Researcher: A glutamate sits on a strand of our target, a cupin from Pseudomonadota, ringed by side chains from a nanobody.

Target sequence: MLLPHITTDEHGHSLLGEVDLNMEPLGGFGGRDATYFRRIQAATQDVEYWRIGHALPGHFVDFAPTGASTFFAVFSGQMHMTVSNGESVQLARGDMMLAQDIAGQGHMTRFIGQEPCTYLMITMPGGFK

Starting nanobody: QVQLQESGGGLVQTGGSLRLSCKASGRTSSIYNIAWSRQAPGKQREFVASIYFRTNIMYYSGSVKGRFTVSRDNAKETVYLQMNDLKPEDSAVYYCAATDEEVSRGQIDYFAYWGRGTQVTVSS

Predicted complex (target, then binder):
């Protein structure tokens, strides 16, 4: 499962790429059809804290680093993130991404569309495993 | 197994708009990702935008600076590229490409299915 991924290069510029969550089967028992088995991320992540964000359309967060590895999940609305070279990614309901632009210029976020954006932020002090 | 056909190219003046379409046919339920790229004469092919079918995550190159929007219509099996505020440097042949495997947007050369392209020409 590939997600949007923001990192920092050797010059302090943010980069937009992708990261694989490395999903693996989480076993089913009792002779169920294989179409019912679940998948789970192979690695366990250490969480410092999480918060719910809520932003109105048109809200803007200028370029800033995250300070720590941060996972985002969007519940509603739309989030548009731009990195140092002007590349961007747009996330909507059900989308997830990993921000690891801990230092340097960081990224810019714009909340777009017509609906408020409600999202989850999870801070991971040990990074992404 | 998947066929792609671009349409909607043409001649437009600077500041104008066009909407490109990428019509998919064949085994379209297997599509993982569709991406737009472009190539001007004498230049390397350049990523423009992409949309992931399972998540609807959309990526854009810095060269389009929020002027372009990718979208899809599942009922019509079509991906669109809305191009606004067009500039002469946007003149190119625009291609759509698809993969039925989990291939990163940064690896577009590994996409298995390609359209024939549609010409966009932006005049001063």
């Amino acid at each position: 499962m590939l997600l949007p991924h923001i990192t920092t290069d050797e010059h302090g510029h943010s980069l937009l790429g992708e990261v694989d969550l490395n999903m693996e089967p989480l076993g089913g028992f009792g002779g169920r059809d294989a179409t019912y088995f679940r998948r789970i991320q192979a690695a366990t992540q250490d969480v410092e804290y999480w918060r719910i964000g809520h932003a109105l359309p048109g809200h803007f967060v200028d370029f800033a680093p995250t300070g720590a590895s941060t996972f985002f999940a969007v519940f509603s609305g739309q989030m548009h993130m731009t990195v140092s070279n002007g590349e961007s990614v747009q996330l909507a309901r059900g989308d997830m991404m990993l921000a690891q632009d801990i230092a340097g210029q960081g990224h810019m976020t714009r909340f777009i569309g017509q609906e408020p954006c409600t999202y989850l932020m999870i801070t991971m002090p040990g990074g992404f495993k | 197994q998947v066929q792609l056909q671009e349409s909607g190219g043409g001649l437009v003046q600077t500041g104008g708009s066009l909407r490109l379409s990428c019509k998919a046919s064949g085994r379209t339920s297997s599509i993982y990702n569709i991406a737009w790229s472009r190539q001007a004469p004498g230049k390397q092919r350049e990523f423009v935008a992409s949309i992931y079918f399972r998540t609807n995550i959309m990526y854009y190159s810095g060269s389009v600076k929020g002027r372009f929007t990718v979208s899809r219509d599942n009922a019509k099996e079509t991906v669109y590229l809305q191009m606004n505020d067009l500039k002469p440097e946007d003149s190119a042949v625009y291609y759509c490409a698809a993969t039925d495997e989990e291939v990163s947007r940064g690896q577009i050369d590994y996409f298995a299915y390609w359209g024939r392209g549609t010409q966009v020409t932006v005049s001063s």

What holds them together?

Modeller: That glutamate, E18, hydrogen-bonds with the binder's Y52, Y59 and S104. Binder M58 and Y60 pair backbones with target Q90 and S88. Every structure and outcome here is a computational prediction, with no assay behind it. Numbering is sequential along each chain.

Researcher: Take M58->K with R105->Y. M58 lies against target Q90, while R105 hydrogen-bonds to L16 and E18 and salt-bridges E87.

Modeller: The pair is predicted to weaken binding greatly, so the start remains the parent sequence, our best so far. No reliable pose emerges to explain why.

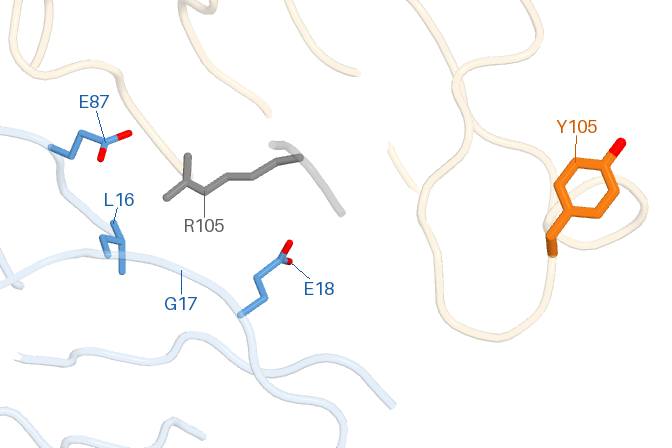
R105->Y, overlaid on the earlier pose near L16, E18 and E87, with the old side chain gray, the new orange and target residues blue. In every panel, a dashed line is a polar contact in that particular model; the text goes by what most predictions agree on, which may be fewer bonds.

Researcher: What about N56->S, Y59->P and R105->D? N56 grazes target Q90 and D95; Y59 covers P4, L16, E18 and V89; R105 pairs with E87.

Modeller: This underperforms badly in silico, with no dependable pose. Proline may distort the strand, and aspartate may repel E87.

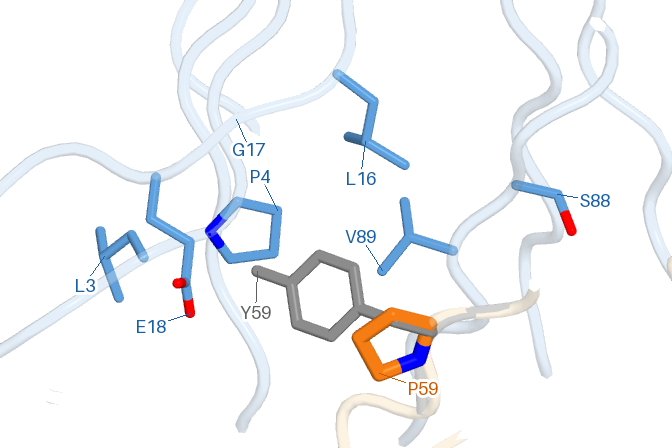
Y59->P, overlaid near target P4, L16, E18 and V89.

Researcher: And Y52->R with M58->K, in CDR2? Y52 hydrogen-bonds to target E18, and M58 to Q90.

Modeller: This is expected to be a stronger binder and becomes the parent sequence. R52 salt-bridges E18, rests on L2 and bonds to its backbone. K58 preserves the Q90 contacts, and binder N56 gains A92 and R93. Charge pairing plausibly helps, though both mutations arrive together.

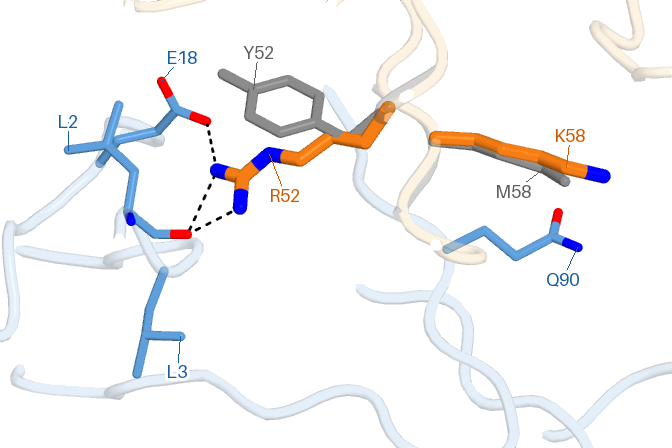
M58->K and Y52->R beside target L2, E18 and Q90.

Researcher: Next come R52->L, T55->L and Y59->T. R52 holds target L2 and E18, T55 brushes D95, and Y59 spans P4 to V89.

Modeller: They are predicted to weaken binding sharply, and the pose is uncertain. Leucine cannot pair with E18, and threonine probably covers too little surface.

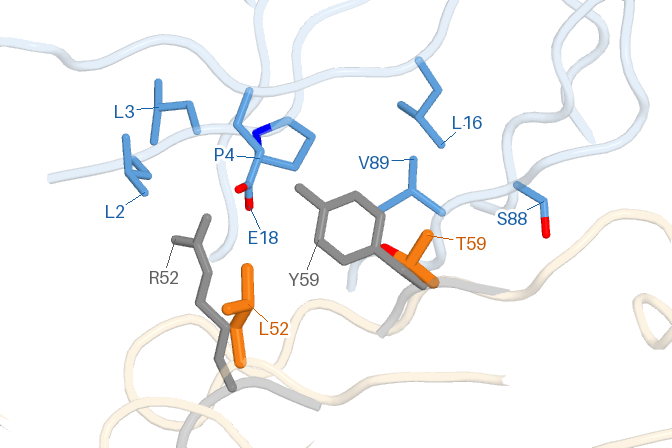
Y59->T and R52->L, overlaid near target L2, P4, E18 and V89.

Researcher: How do R52->F, N56->T and E102->D fare? R52 engages target E18, N56 meets A92 and R93, and E102 bonds to M1's backbone near D20.

Modeller: Expect a much weaker binder. No trustworthy pose forms; losing the E18 salt bridge is one possible cause.

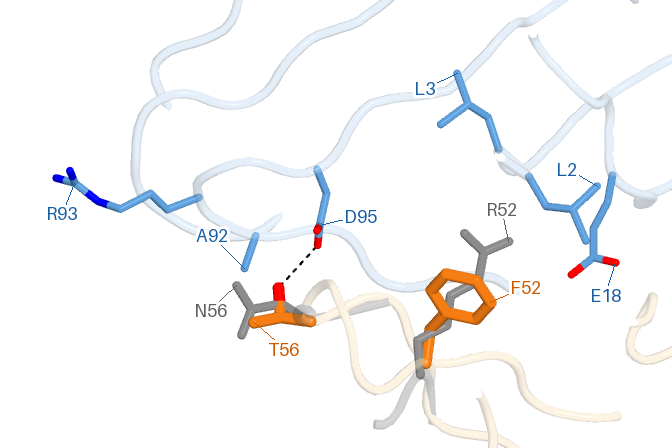
N56->T and R52->F near target L2, E18, A92 and R93.

Researcher: Consider I57->V and V103->N. I57 sits against target P4 and D95; V103 just reaches L2.

Modeller: The variant underperforms heavily in silico and has no clear pose. Valine may underfill the space beside P4, or asparagine may unsettle CDR3.

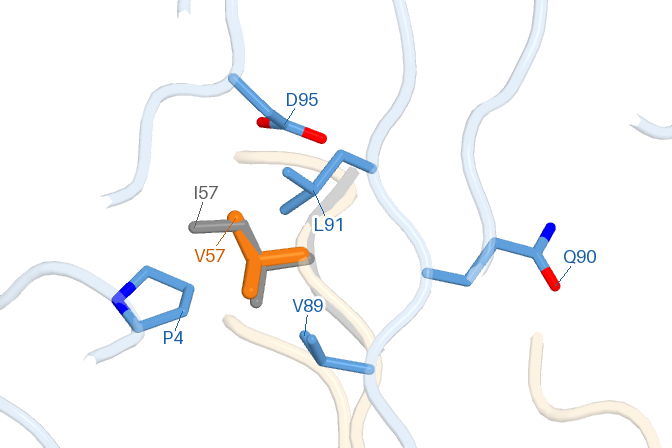
I57->V near target P4, L91 and D95.

Researcher: Now R52->F, Y59->D and S104->E. All the old residues contact target E18.

Modeller: This step is predicted to weaken binding severely, leaving no credible pose. Removing a positive charge and adding carboxylates around a glutamate probably creates repulsion.

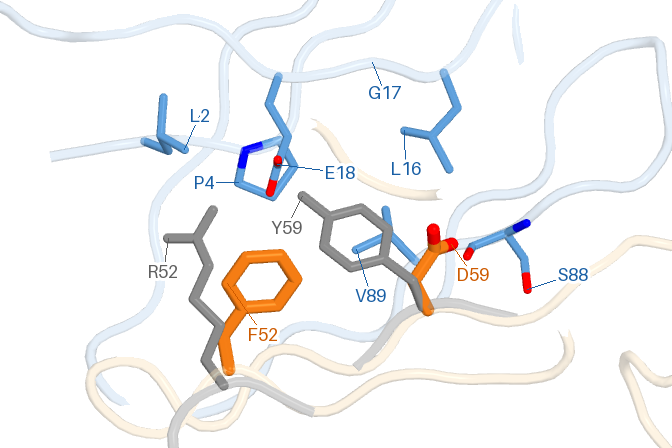
Y59->D and R52->F, overlaid near target L2, P4 and E18.

Researcher: What of Y32->W in CDR1, where the tyrosine skims target L2?

Modeller: Predicted binding is about unchanged, so the parent sequence stays. Tryptophan makes no lasting contact, suggesting a peripheral position.

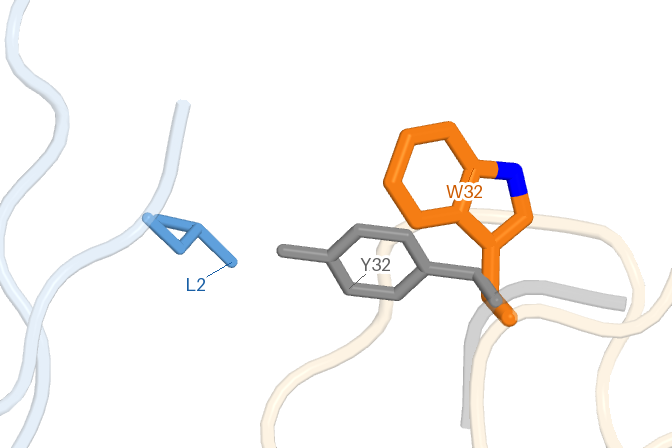
Y32->W near target L2.

Researcher: Take N56->R, I57->R and R105->K. N56 touches target A92 and R93, I57 touches P4 and D95, and R105 reaches L16, E18 and E87.

Modeller: This is expected to be a far weaker binder, with its placement unresolved. Arginine may suit the greasy patch at P4 poorly, or clash in charge with R93.

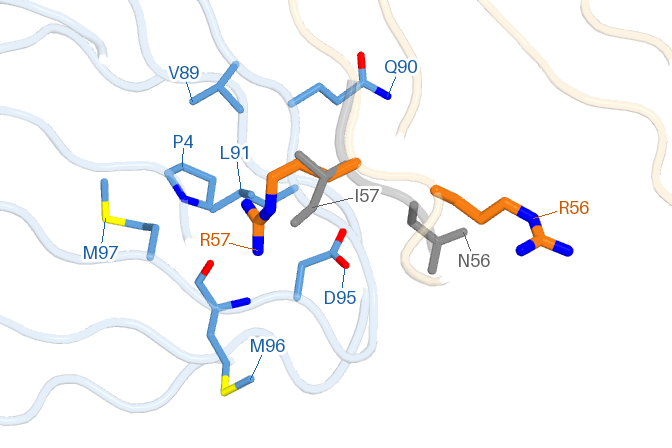
I57->R and N56->R, overlaid near target P4, L91 and D95.

Researcher: And E102->D, V103->I and S104->D? These CDR3 residues meet target M1, L2 and E18, respectively.

Modeller: Together they underperform by a wide margin in silico. The pose is unreliable, but aspartate at 104 would presumably repel E18.

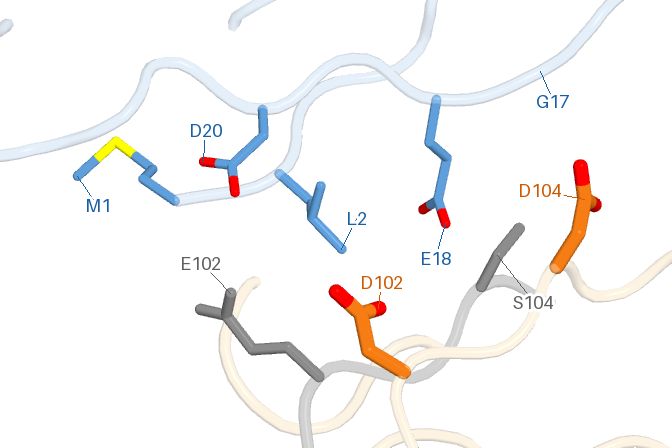
E102->D and S104->D near target M1, E18 and D20.

Researcher: What does V103->M do, given valine's light touch on target L2?

Modeller: It performs about level in silico and is not kept. Methionine also only grazes L2, so the extra length apparently adds little.

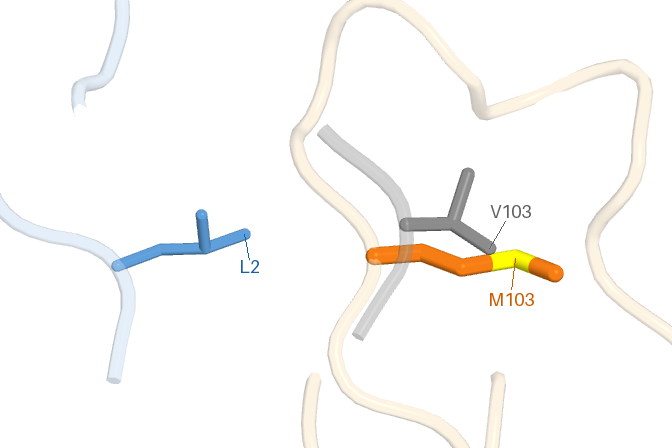
V103->M beside target L2.

Researcher: Then R52->K? The arginine contacts both L2 and E18 on the target.

Modeller: An equivalent binder is expected, and arginine stays. Lysine loses L2 but retains the E18 salt bridge, while binder E102 picks up L2's backbone. Charge seems to matter more than shape here.

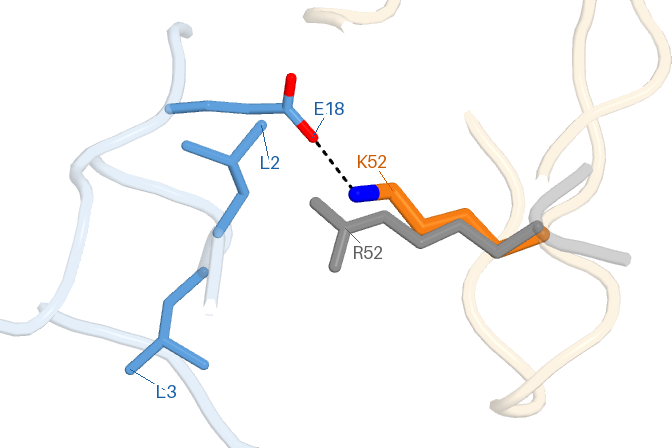
R52->K beside target L2 and E18.

Researcher: Next are I57->H, K58->L and E102->M. I57 rests on target P4 and D95, K58 on Q90, and E102 bonds to M1.

Modeller: They are predicted to weaken binding drastically, without a convincing pose. Histidine may fit poorly at P4, but the causes are inseparable.

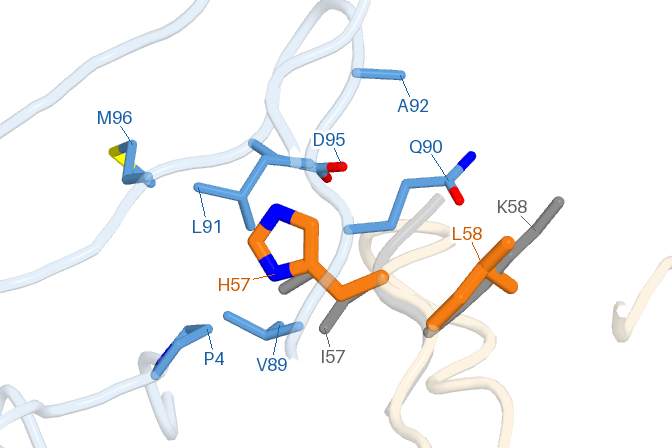
I57->H and K58->L, overlaid near target P4, Q90 and D95.

Researcher: What about R105->Y alone? The arginine contacts target L16 and E18 and salt-bridges E87.

Modeller: It outperforms the parent sequence in silico and replaces it. Tyrosine keeps the bond to L16's backbone, lies across G17, E18 and E87, and hydrogen-bonds to E87. Ring packing seems to outweigh the lost salt bridge. This design differs from the first step's variant only by Y52->R, so that arginine matters greatly in this setting.

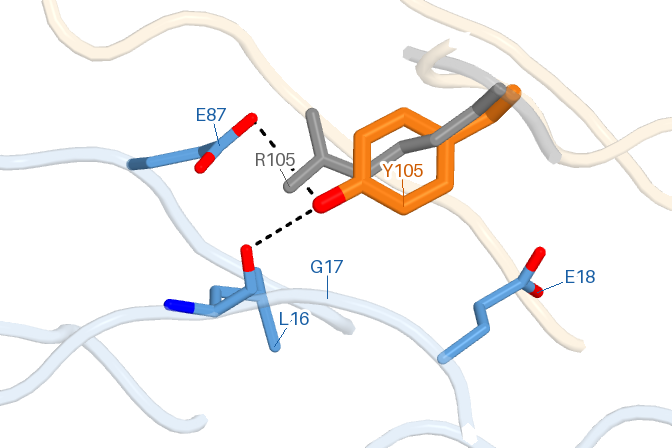
R105->Y beside target L16, G17, E18 and E87.

Researcher: Now T55->S, D100->T and D109->E. T55 brushes target D95; the aspartates have no stable partner.

Modeller: The set is predicted to strengthen binding and is carried forward. S55 still only brushes D95, and the others stay clear of the target, so contacts do not explain the gain.

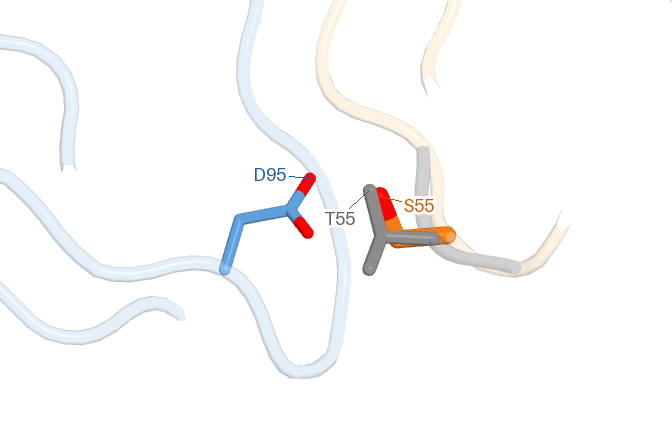
T55->S near target D95.

Researcher: Consider N56->R, I57->L and Y105->H. N56 meets target A92 and R93, I57 meets P4 and D95, and Y105 spans L16 to E18, plus E87.

Modeller: This is expected to be a much weaker binder. R56 brings positive charge close to R93. L57 keeps its packing but loses a backbone bond to D95, and H105 makes only a backbone bond to E18. Repulsion and lost ring packing could both contribute.

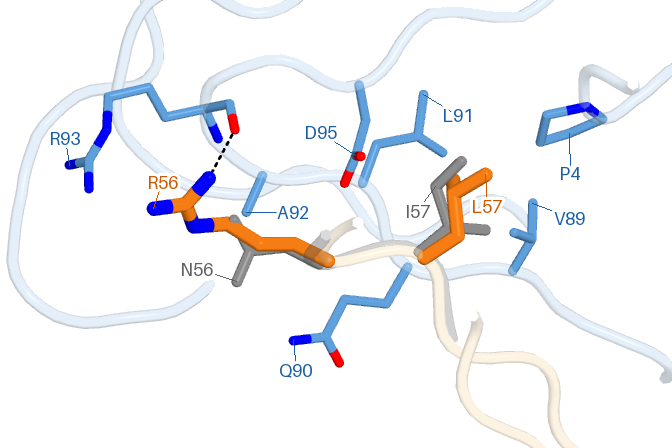
I57->L and N56->R near target P4, R93 and D95.

Researcher: And R52->Y, S55->H and K58->T? R52 holds target L2 and E18, S55 skims D95, and K58 lies along Q90.

Modeller: They underperform markedly in silico, with no settled pose. That fits a need for charge at 52, although the other mutations may contribute.

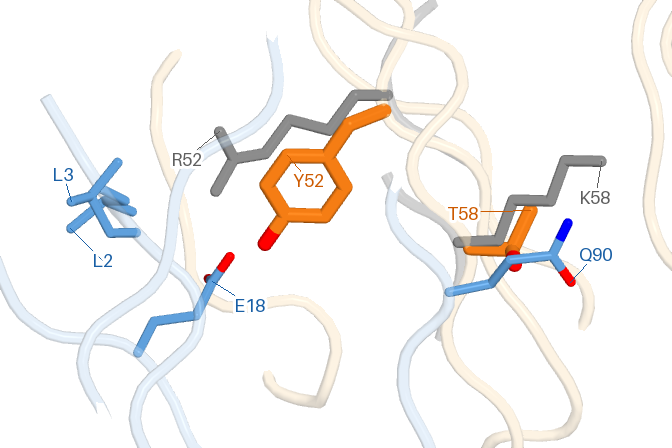
R52->Y and K58->T, overlaid near target L2, E18 and Q90.

Researcher: What about R54->N, S104->R and G106->Y? S104 hydrogen-bonds to target E18; the others lack regular contacts.

Modeller: The combination is predicted to strengthen binding and becomes the parent sequence. R104 packs against L2 and E18, Y106 covers G17, and N54 stays free. Binder Y105 gives up E87 but gains a backbone bond to E18. Broader coverage probably helps, though no mutation is isolated.

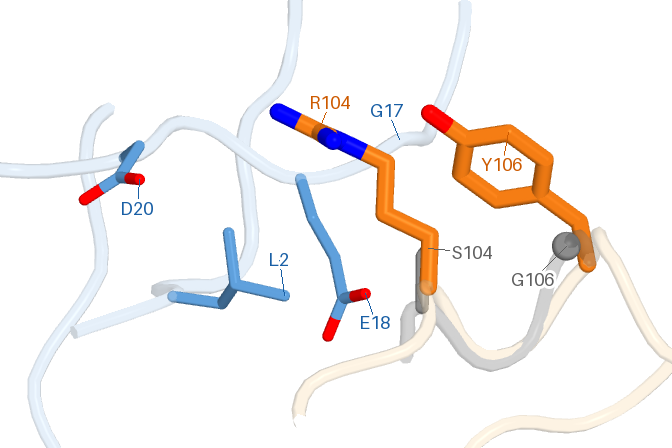
S104->R and G106->Y near target L2, G17 and E18.

Researcher: Which design is best overall?

Modeller: That one, which is expected to be a far stronger binder than the start and has a confidently modelled interface.

Final nanobody: QVQLQESGGGLVQTGGSLRLSCKASGRTSSIYNIAWSRQAPGKQREFVASIRFNSNIKYYSGSVKGRFTVSRDNAKETVYLQMNDLKPEDSAVYYCAATTEEVRYYQIEYFAYWGRGTQVTVSS

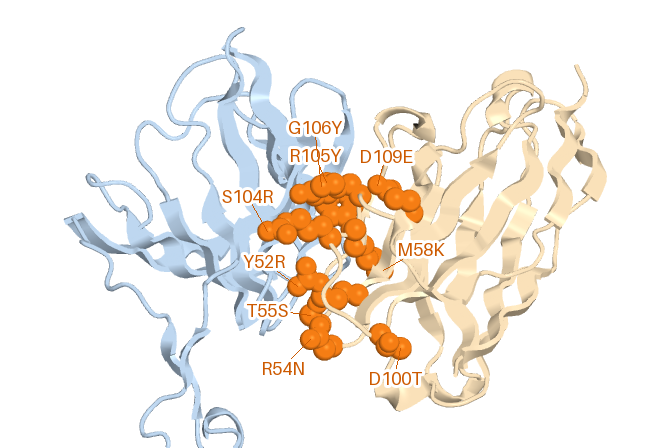
The final complex, with the target pale blue, the binder pale orange and side chains differing from the start as orange spheres.

Researcher: So what does this target want?

Modeller: The predictions favor arginine or lysine at binder position 52 to pair with target E18, and tyrosine at 105 to lie over G17 and E18. Arginine at 104 and tyrosine at 106 extend that cover, with support only as part of a group. They also favor keeping binder N56 beside A92 and R93, I57 on P4, Y59 across P4, L16, E18 and V89, and the backbone pairing of 58 and 60 with Q90 and S88.

They disfavor new acidic side chains around E18, an uncharged residue at 52, arginine at 56 near R93, and replacing I57 or Y59, although those warnings rest largely on combined mutations.